Designing a nanobody against a bacterial response regulator

The target is a two-component response regulator from Gammaproteobacteria, possibly a single domain of the full protein. Its site spans helices, loops and a short stretch of strand, mixing hydrophobic side chains with acidic and basic ones. Every structure and binding outcome here is a prediction, with no affinity measurement behind it.

Target sequence: MRSKLLIVEGNQDIAGILADYFEVQGAEVDFATNGELGFKLALESNFDAIILDLMLPKMDGLSVAKELRKQGCTTPILMLTALDDKQDLLNGFESGADDYLAKPFDLDVLNARISALIKRQQGRRSLRHIKIRQPRVKHG

Starting nanobody: QVQLQESGGGLVQAGGSLRLSCAASGNTVSDYPTGWYRQAPGKEREFVAAIWVLGTILYADSVKGRFTISRDNAKNTVYLQMNSLKPEDTAVYYCASIYGKYWGQGTQVTVSS

A model of the two together, with the target as the first chain:
Amino acid sequence: MRSKLLIVEGNQDIAGILADYFEVQGAEVDFATNGELGFKLALESNFDAIILDLMLPKMDGLSVAKELRKQGCTTPILMLTALDDKQDLLNGFESGADDYLAKPFDLDVLNARISALIKRQQGRRSLRHIKIRQPRVKHG
Amino acid sequence: QVQLQESGGGLVQAGGSLRLSCAASGNTVSDYPTGWYRQAPGKEREFVAAIWVLGTILYADSVKGRFTISRDNAKNTVYLQMNSLKPEDTAVYYCASIYGKYWGQGTQVTVSS
């Protein structure tokens, strides 16, 4: 199944590496260079997951995640953080991120994490969209 | 309807241990981050520990090495194992889920000197 990913990363070289990697894996990738654009794209399109850098121009990643959840967005968010940013993780628990991955990271580890979040969300969305029917019992 | 219920609090002597439970109903506990907060009388509520969807764990510095958060998906419950308790750990402990949208009623932990 072809996943649609949003990558929100201010460093275009890193964003390009991520986009190329996931496109080779068969994903459809859109990307945003700053938090304001990432926020707009996440609301305007249906993505299966968002890879969201913490340190972004204009609107930081914690603010993006928080505002998305305020708007009712349930798309899985994996936050990328610097290795020693535990204060940001403490501040980020209620931000709306579903998990974190510290830099530096292996691309295969990133893929495994994002794939796990997508799979869990697909299970949740399937349950939420299932109409529960109780057919009438026929006596016969 | 999502509900969180804490249990396991009580009175314990300094140096003792307690295990808190946060039992969830109306949601699957592993689908969202779960966090523990505490509030002592006259103080602001403070972060204690959290476990994220894929198992990332973070502790406040004041409890690191003494407290352990864990998750039991079969019981739909998150635990906080509190060892080497100190009087300053005395507080009402709350669990929270779904980005802070849902909170439990709290469980009192009192650590006597």

Residues are numbered sequentially along each chain, without an antibody numbering scheme. Edits are always in the binder, and each trial is compared with the working design, the best one so far.

In trial 1, what does Val53→Leu do? This CDR2 valine lies against the target's Asp98, Leu117 and Arg120, and shares a backbone-to-backbone hydrogen bond with Asp98. The variant is predicted to bind far more weakly and is discarded. No reliable complex emerges, so one can only infer that the longer side chain fits poorly beside that bond.

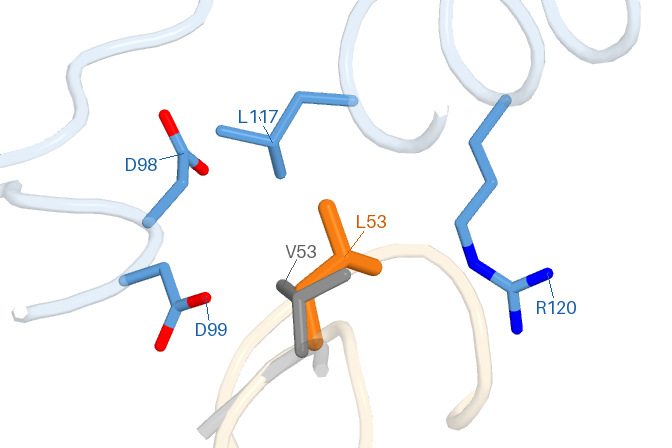
Val53→Leu near target Asp98, Leu117 and Arg120, with the old side chain gray, the new one orange and target residues blue. Here and below, any dashes link polar atoms that lie close in one sampled model; some don't hold up in repeat predictions, and the text doesn't count them.

How does Trp52→Phe/Thr56→Leu fare in trial 2? In CDR2, the tryptophan covers target Phe93, Asp98, Asp99 and Tyr100, while the threonine hydrogen-bonds to target Asp99 and Arg113. The pair is computed to be favorable and becomes the working design. Phe52 keeps the two aromatic partners, and Leu56 leans on Tyr100. The binder's Phe47 also reaches target Phe93, though its Leu54 loses a backbone hydrogen bond to Asp99. Better hydrophobic packing may outweigh the lost bonds, but neither edit can be credited alone.

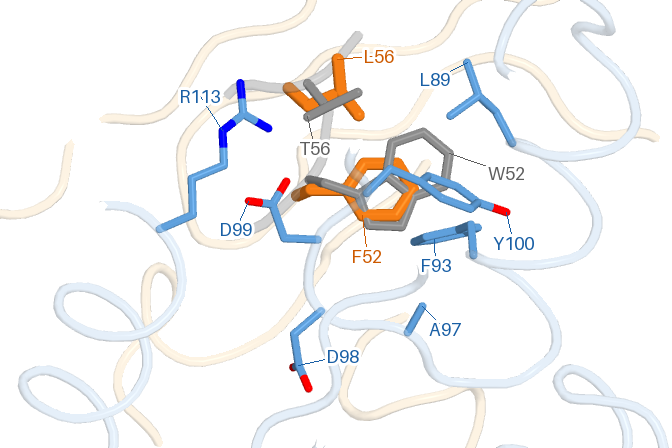
Trp52→Phe/Thr56→Leu with target Phe93, Asp99, Tyr100 and Arg113.

With those neighbors changed, what comes of Val53→Leu in trial 3? The valine still holds its backbone bond to target Asp98 and touches Leu117 and Arg120. Leucine is far inferior by the score, and valine stays. Again the binder cannot be placed with confidence, suggesting that the neighboring edits do not ease the fit.

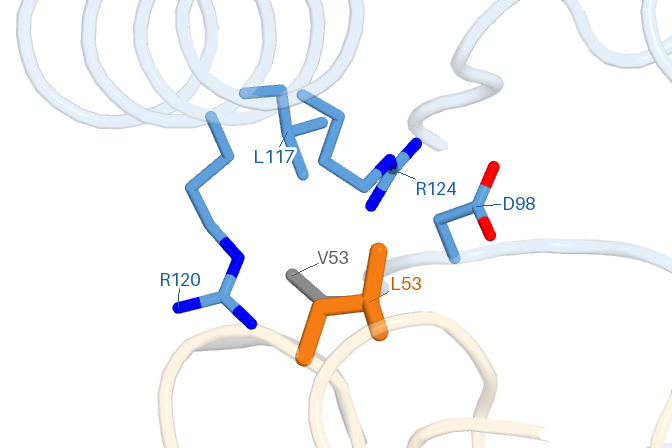
Val53→Leu beside target Asp98, Leu117 and Arg120.

Trial 4 brings Asp31→Arg/Val53→Ile: what follows? Asp31, in CDR1, rests against target Arg124 and makes a backbone hydrogen bond with it, while Val53 meets Asp98, Leu117 and Arg120. The combination is predicted to impair binding severely and is dropped. It yields no trustworthy pose. A positive charge near the target's arginines could be repelled, and isoleucine could crowd its site, but the effects cannot be separated.

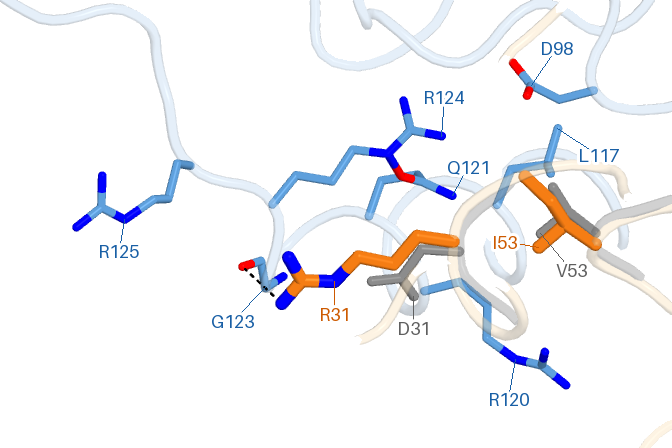
Asp31→Arg/Val53→Ile with target Asp98, Leu117, Arg120 and Arg124.

What is the effect of Leu56→Asn in trial 5, where the leucine touches only target Tyr100? Predicted binding is about unchanged, so leucine remains. The pose shifts, and asparagine lies against both Asp99 and Tyr100, hydrogen-bonding to the former and to the backbone of the latter. The binder's Arg45 gains a salt bridge with target Glu94. These gains may merely offset the cost of stripping water from polar groups.

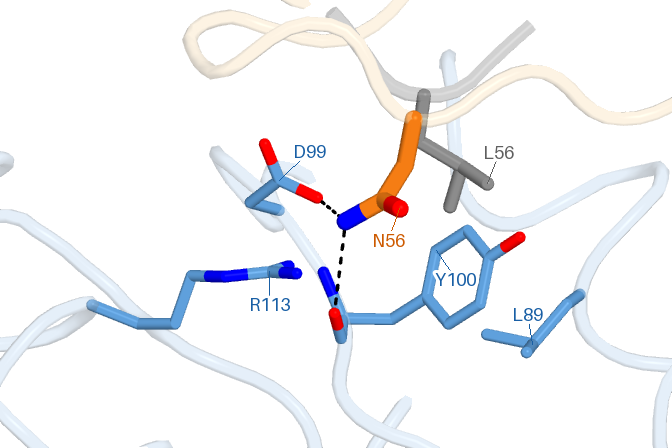
Leu56→Asn next to target Asp99 and Tyr100.

In trial 6, how does Phe52→Tyr alter a ring that sits against target Phe93 and Tyr100? The edit is computed to be unfavorable and is not kept. Tyrosine retains both partners and adds Ala97 and Asp98, yet gains no hydrogen bond. Its hydroxyl is plausibly buried without a partner, a cost that extra contact does not repay.

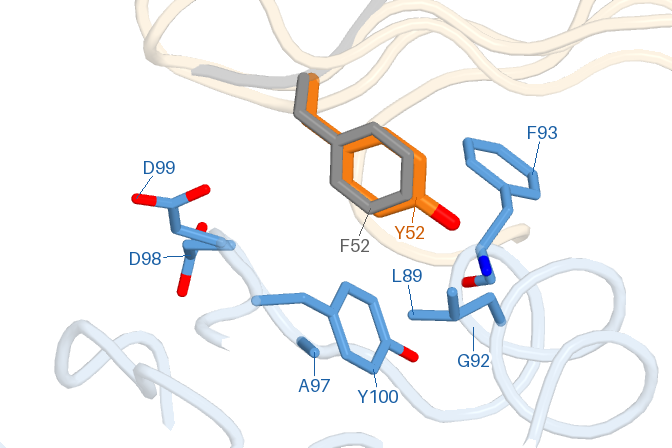
Phe52→Tyr among target Phe93, Ala97, Asp98 and Tyr100.

What about Leu58→Asn in trial 7? This CDR2 leucine nestles against the target's Lys86, Leu89 and Leu90. The variant is roughly level by the score, and the working design stands. In a shifted pose, asparagine hydrogen-bonds to the Leu90 backbone, and the binder's Asp61 loses its salt bridge with Lys86. New packing on target Phe93, Glu94 and Asp98 may compensate.

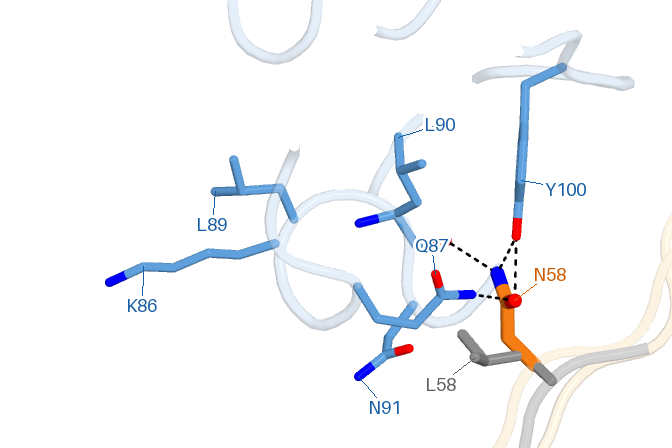
Leu58→Asn with target Lys86, Leu89 and Leu90.

Where does Leu54→Val lead in trial 8? The CDR2 leucine reaches target Asp99, Arg113, Ala116, Leu117 and Arg120. Valine is predicted to bind much more weakly and is set aside. No dependable pose is found; the shorter side chain probably cannot span the surface formed by Ala116, Leu117 and the arginines' hydrocarbon stems.

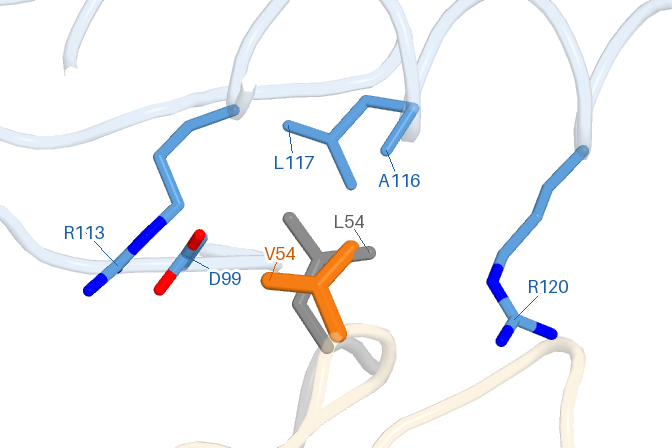
Leu54→Val facing target Arg113, Ala116, Leu117 and Arg120.

In trial 9, what results from Tyr32→Glu/Tyr99→Thr? The binder's Tyr32, in CDR1, touches target Thr74 and Arg124. Its Tyr99, in CDR3, lies against target Arg69, Gly96 and Asp98, hydrogen-bonding to both charged residues. The pair is inferior by the score, so both tyrosines stay. Glu32 finds no lasting partner, while Thr99 touches Arg69 and bonds to the Gly96 backbone. Some new packing appears on target Phe93 and Glu94, but apparently too little to replace the rings. Either edit could be responsible.

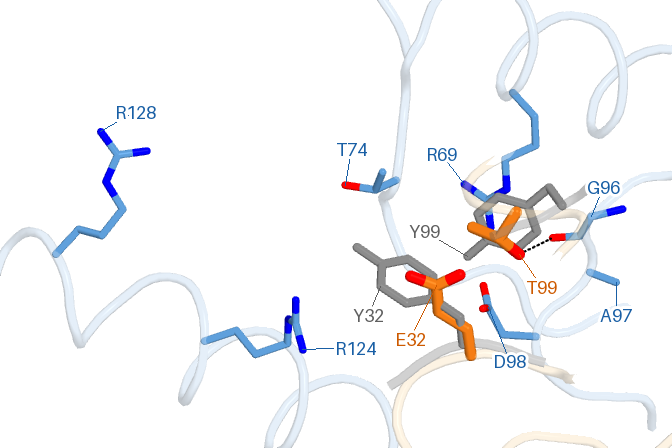
Tyr32→Glu/Tyr99→Thr with target Arg69, Thr74, Gly96, Asp98 and Arg124.

How does Phe52→Met compare in trial 10, replacing the ring against target Phe93 and Tyr100? It is computed to be about neutral, and phenylalanine is retained. Methionine touches Asp98 and Tyr100 as the pose moves. The binder gives up contacts with target Lys86 and Leu90 but gains others with Phe93 and Glu94. A long, flexible hydrophobic chain can apparently stand in for the ring.

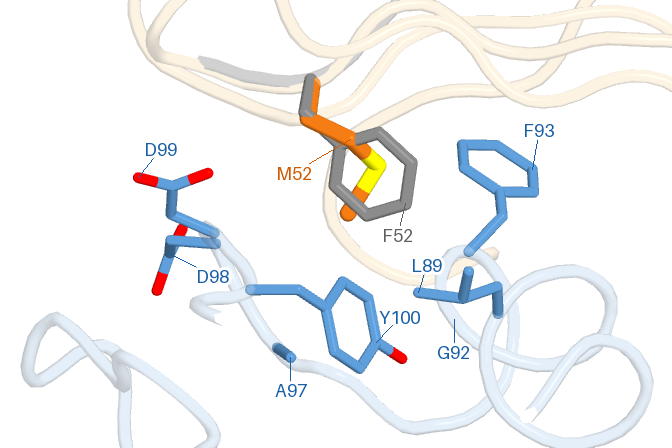
Phe52→Met near target Phe93, Asp98 and Tyr100.

What does Tyr32→Phe do in trial 11, where the tyrosine rests on target Thr74 and Arg124? It is predicted to improve binding and joins the working design. Phenylalanine keeps both contacts. Elsewhere, the binder's Phe52 picks up target Asp98, and its Arg71 is no longer close to the like-charged target Arg120. The hydroxyl made no hydrogen bond to the target, so removing it may make the ring cheaper to bury, though the contacts do not settle the cause.

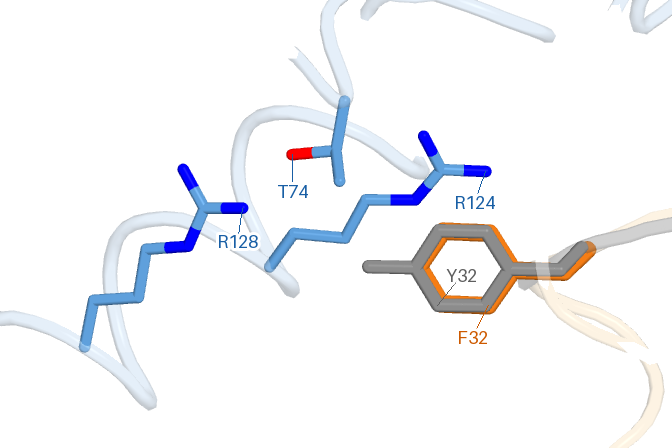
Tyr32→Phe beside target Thr74 and Arg124.

And Tyr99→Ser in trial 12? This tyrosine hydrogen-bonds to target Arg69 and Asp98 and also touches Thr74 and Gly96. The edit is computed to be strongly unfavorable and is abandoned. The model offers no convincing complex. Serine keeps a hydroxyl but presumably lacks the reach and surface to bridge those charged residues, consistent with threonine's loss of both bonds in trial 9.

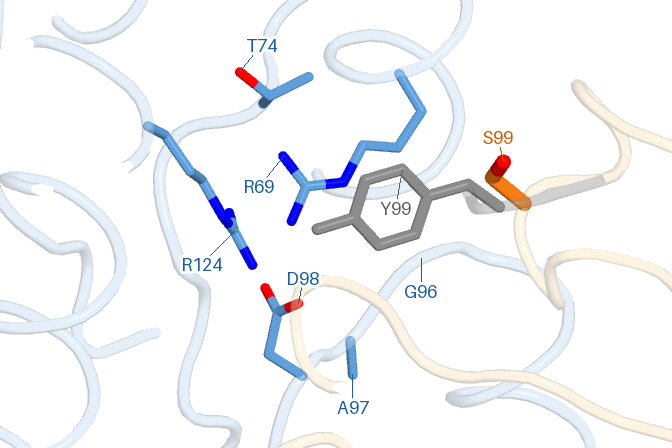
Tyr99→Ser, laid onto the earlier design's pose, with target Arg69, Gly96 and Asp98.

In trial 13, what is expected of Asp31→Glu/Val53→Ile? Asp31 makes a backbone hydrogen bond with target Arg124, and Val53 touches Leu117 and Asp98, bonding to the latter's backbone. The variant is predicted to bind more weakly and is not adopted. Glu31 lies against Arg124, its backbone bond now going to target Gln121. Ile53 gains packing and a backbone bond with Arg120 but loses the bond to Asp98, while the binder's Ser30 loses its bond to Arg120. Extra bulk may displace the loops, although neither edit is isolated.

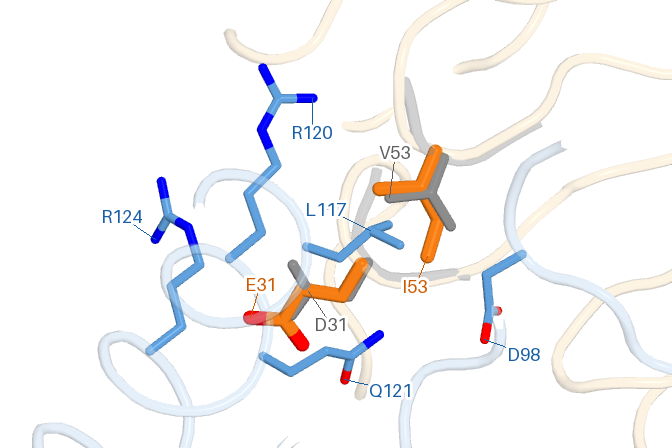
Asp31→Glu/Val53→Ile with target Asp98, Arg120, Gln121 and Arg124.

What happens with Leu54→Ala in trial 14, given the leucine's contacts with target Asp99, Arg113, Ala116 and Leu117? By the score, alanine is greatly inferior, so leucine stays. As with valine, the binder has no well-defined placement. Both results suggest that this position needs leucine's reach to fill its site.

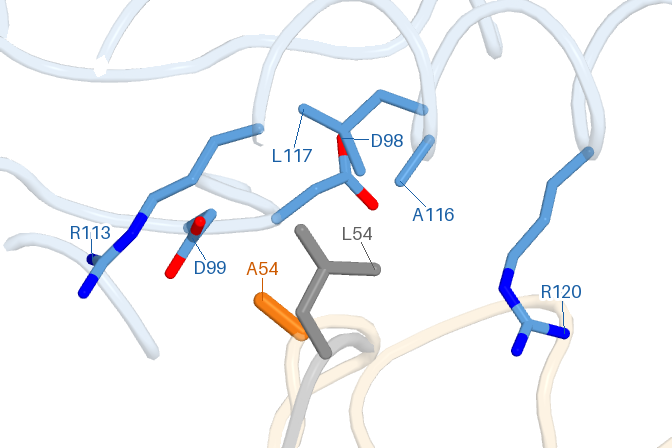
Leu54→Ala, laid onto the earlier design's pose, with target Asp99, Arg113, Ala116 and Leu117.

Trial 15 makes Phe52→Tyr/Leu56→Thr: how does it turn out? Phe52 touches target Phe93, Asp98 and Tyr100, and Leu56 touches Tyr100. Together the edits are predicted to impair binding greatly, and neither is kept. Tyr52 adds contact with Asp99, and Thr56 hydrogen-bonds to Asp99 and Arg113, but the binder's Phe32 loses target Thr74 and its Leu58 loses Lys86. Tyrosine's likely burial cost may recur here, while threonine's share is uncertain.

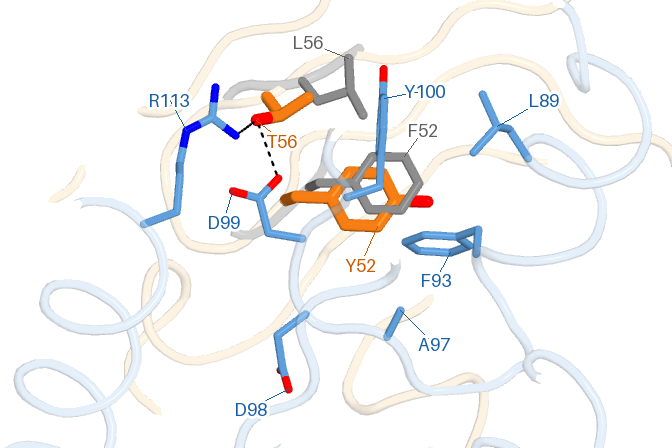
Phe52→Tyr/Leu56→Thr with target Phe93, Asp99, Tyr100 and Arg113.

In trial 16, what does Phe52→Val mean for the position facing target Phe93, Asp98 and Tyr100? Binding is predicted to be far weaker, and the ring remains. No credible pose results. Since methionine is tolerated, the likely problem is valine's short, branched shape rather than its lack of aromaticity.

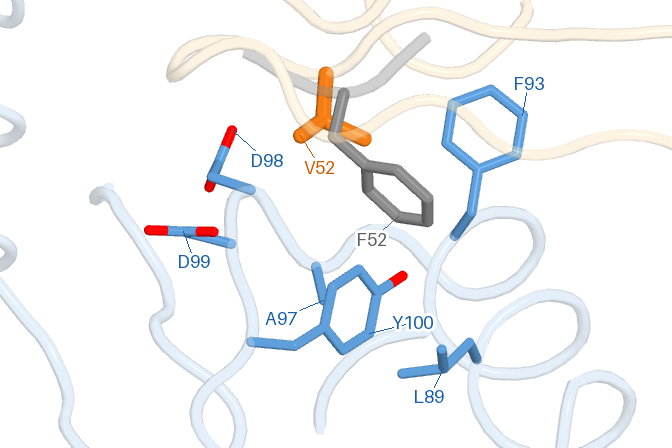
Phe52→Val near target Phe93, Asp98 and Tyr100.

How does Leu56→Gln fare in trial 17, with the leucine resting on target Tyr100 alone? The variant is predicted to bind more tightly and becomes the working design. Glutamine hydrogen-bonds to Asp99, to Tyr100 and to that tyrosine's backbone, while packing against Tyr100 and Arg113. The gain comes even though the binder's Arg71 again nears target Arg120. Longer than threonine or asparagine, glutamine may be better able to combine polar bonds with packing.

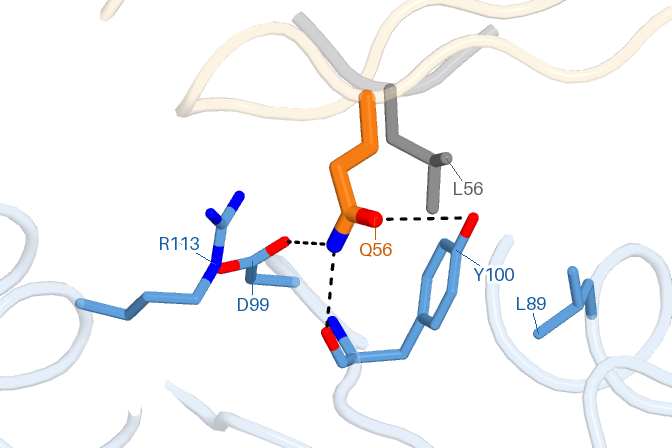
Leu56→Gln with target Asp99, Tyr100 and Arg113.

On this background, what does Val53→Leu do in trial 18? The valine touches target Asp98 and Leu117 and holds the backbone bond to Asp98. The edit is computed to be highly unfavorable and is left out. Leucine keeps those contacts and adds Arg120, but the pose shifts. The binder's Asp31 gains a salt bridge with target Arg124, while its Ser30, Phe32 and Tyr37 lose interactions with target Arg120, Arg124 and Glu94, respectively. Accommodating leucine seems to disturb the wider interface.

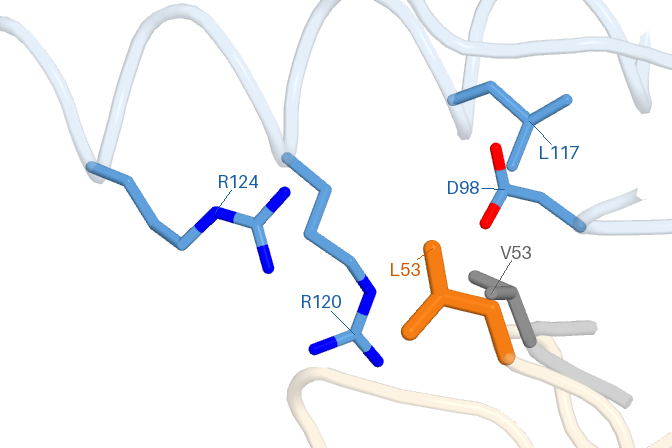
Val53→Leu among target Asp98, Leu117, Arg120 and Arg124.

The overall best is the design from trial 17, carrying Tyr32→Phe/Trp52→Phe/Thr56→Gln relative to the start. It is predicted to bind far more tightly than the starting nanobody, with a confidently modelled interface.

Final nanobody: QVQLQESGGGLVQAGGSLRLSCAASGNTVSDFPTGWYRQAPGKEREFVAAIFVLGQILYADSVKGRFTISRDNAKNTVYLQMNSLKPEDTAVYYCASIYGKYWGQGTQVTVSS

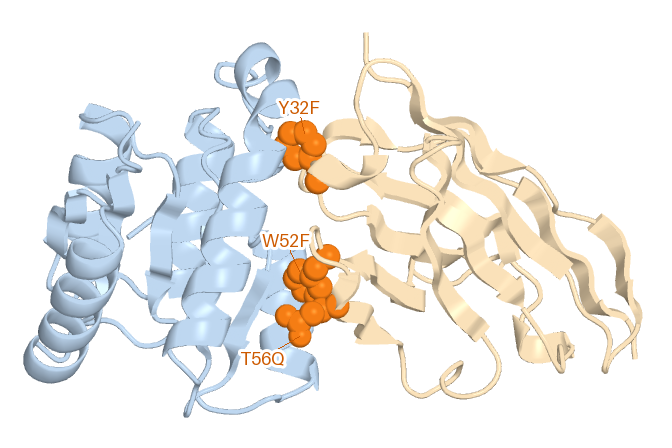
The final complex, with the target pale blue, the binder pale orange and side chains that differ from the start as orange spheres.

For this target, the predictions favor a closely fitted CDR2. Binder position 52 wants a sizable nonpolar side chain against target Phe93 and Tyr100, with phenylalanine or methionine preferred to tyrosine or valine. Position 53 is best left as valine, its backbone bonded to target Asp98, while position 54 needs leucine's reach toward target Ala116 and Leu117. At 56, glutamine best combines packing and hydrogen bonding around target Asp99 and Tyr100; position 58 accepts leucine or asparagine.

Outside CDR2, the predictions favor phenylalanine at binder position 32, against target Thr74 and Arg124, and tyrosine at 99, bridging target Arg69 and Asp98. Aspartate is the safest choice at 31, although its replacements are tested only alongside another edit. They argue against enlarging 53, shortening 54 or 99, and assuming that more contacts mean a better design.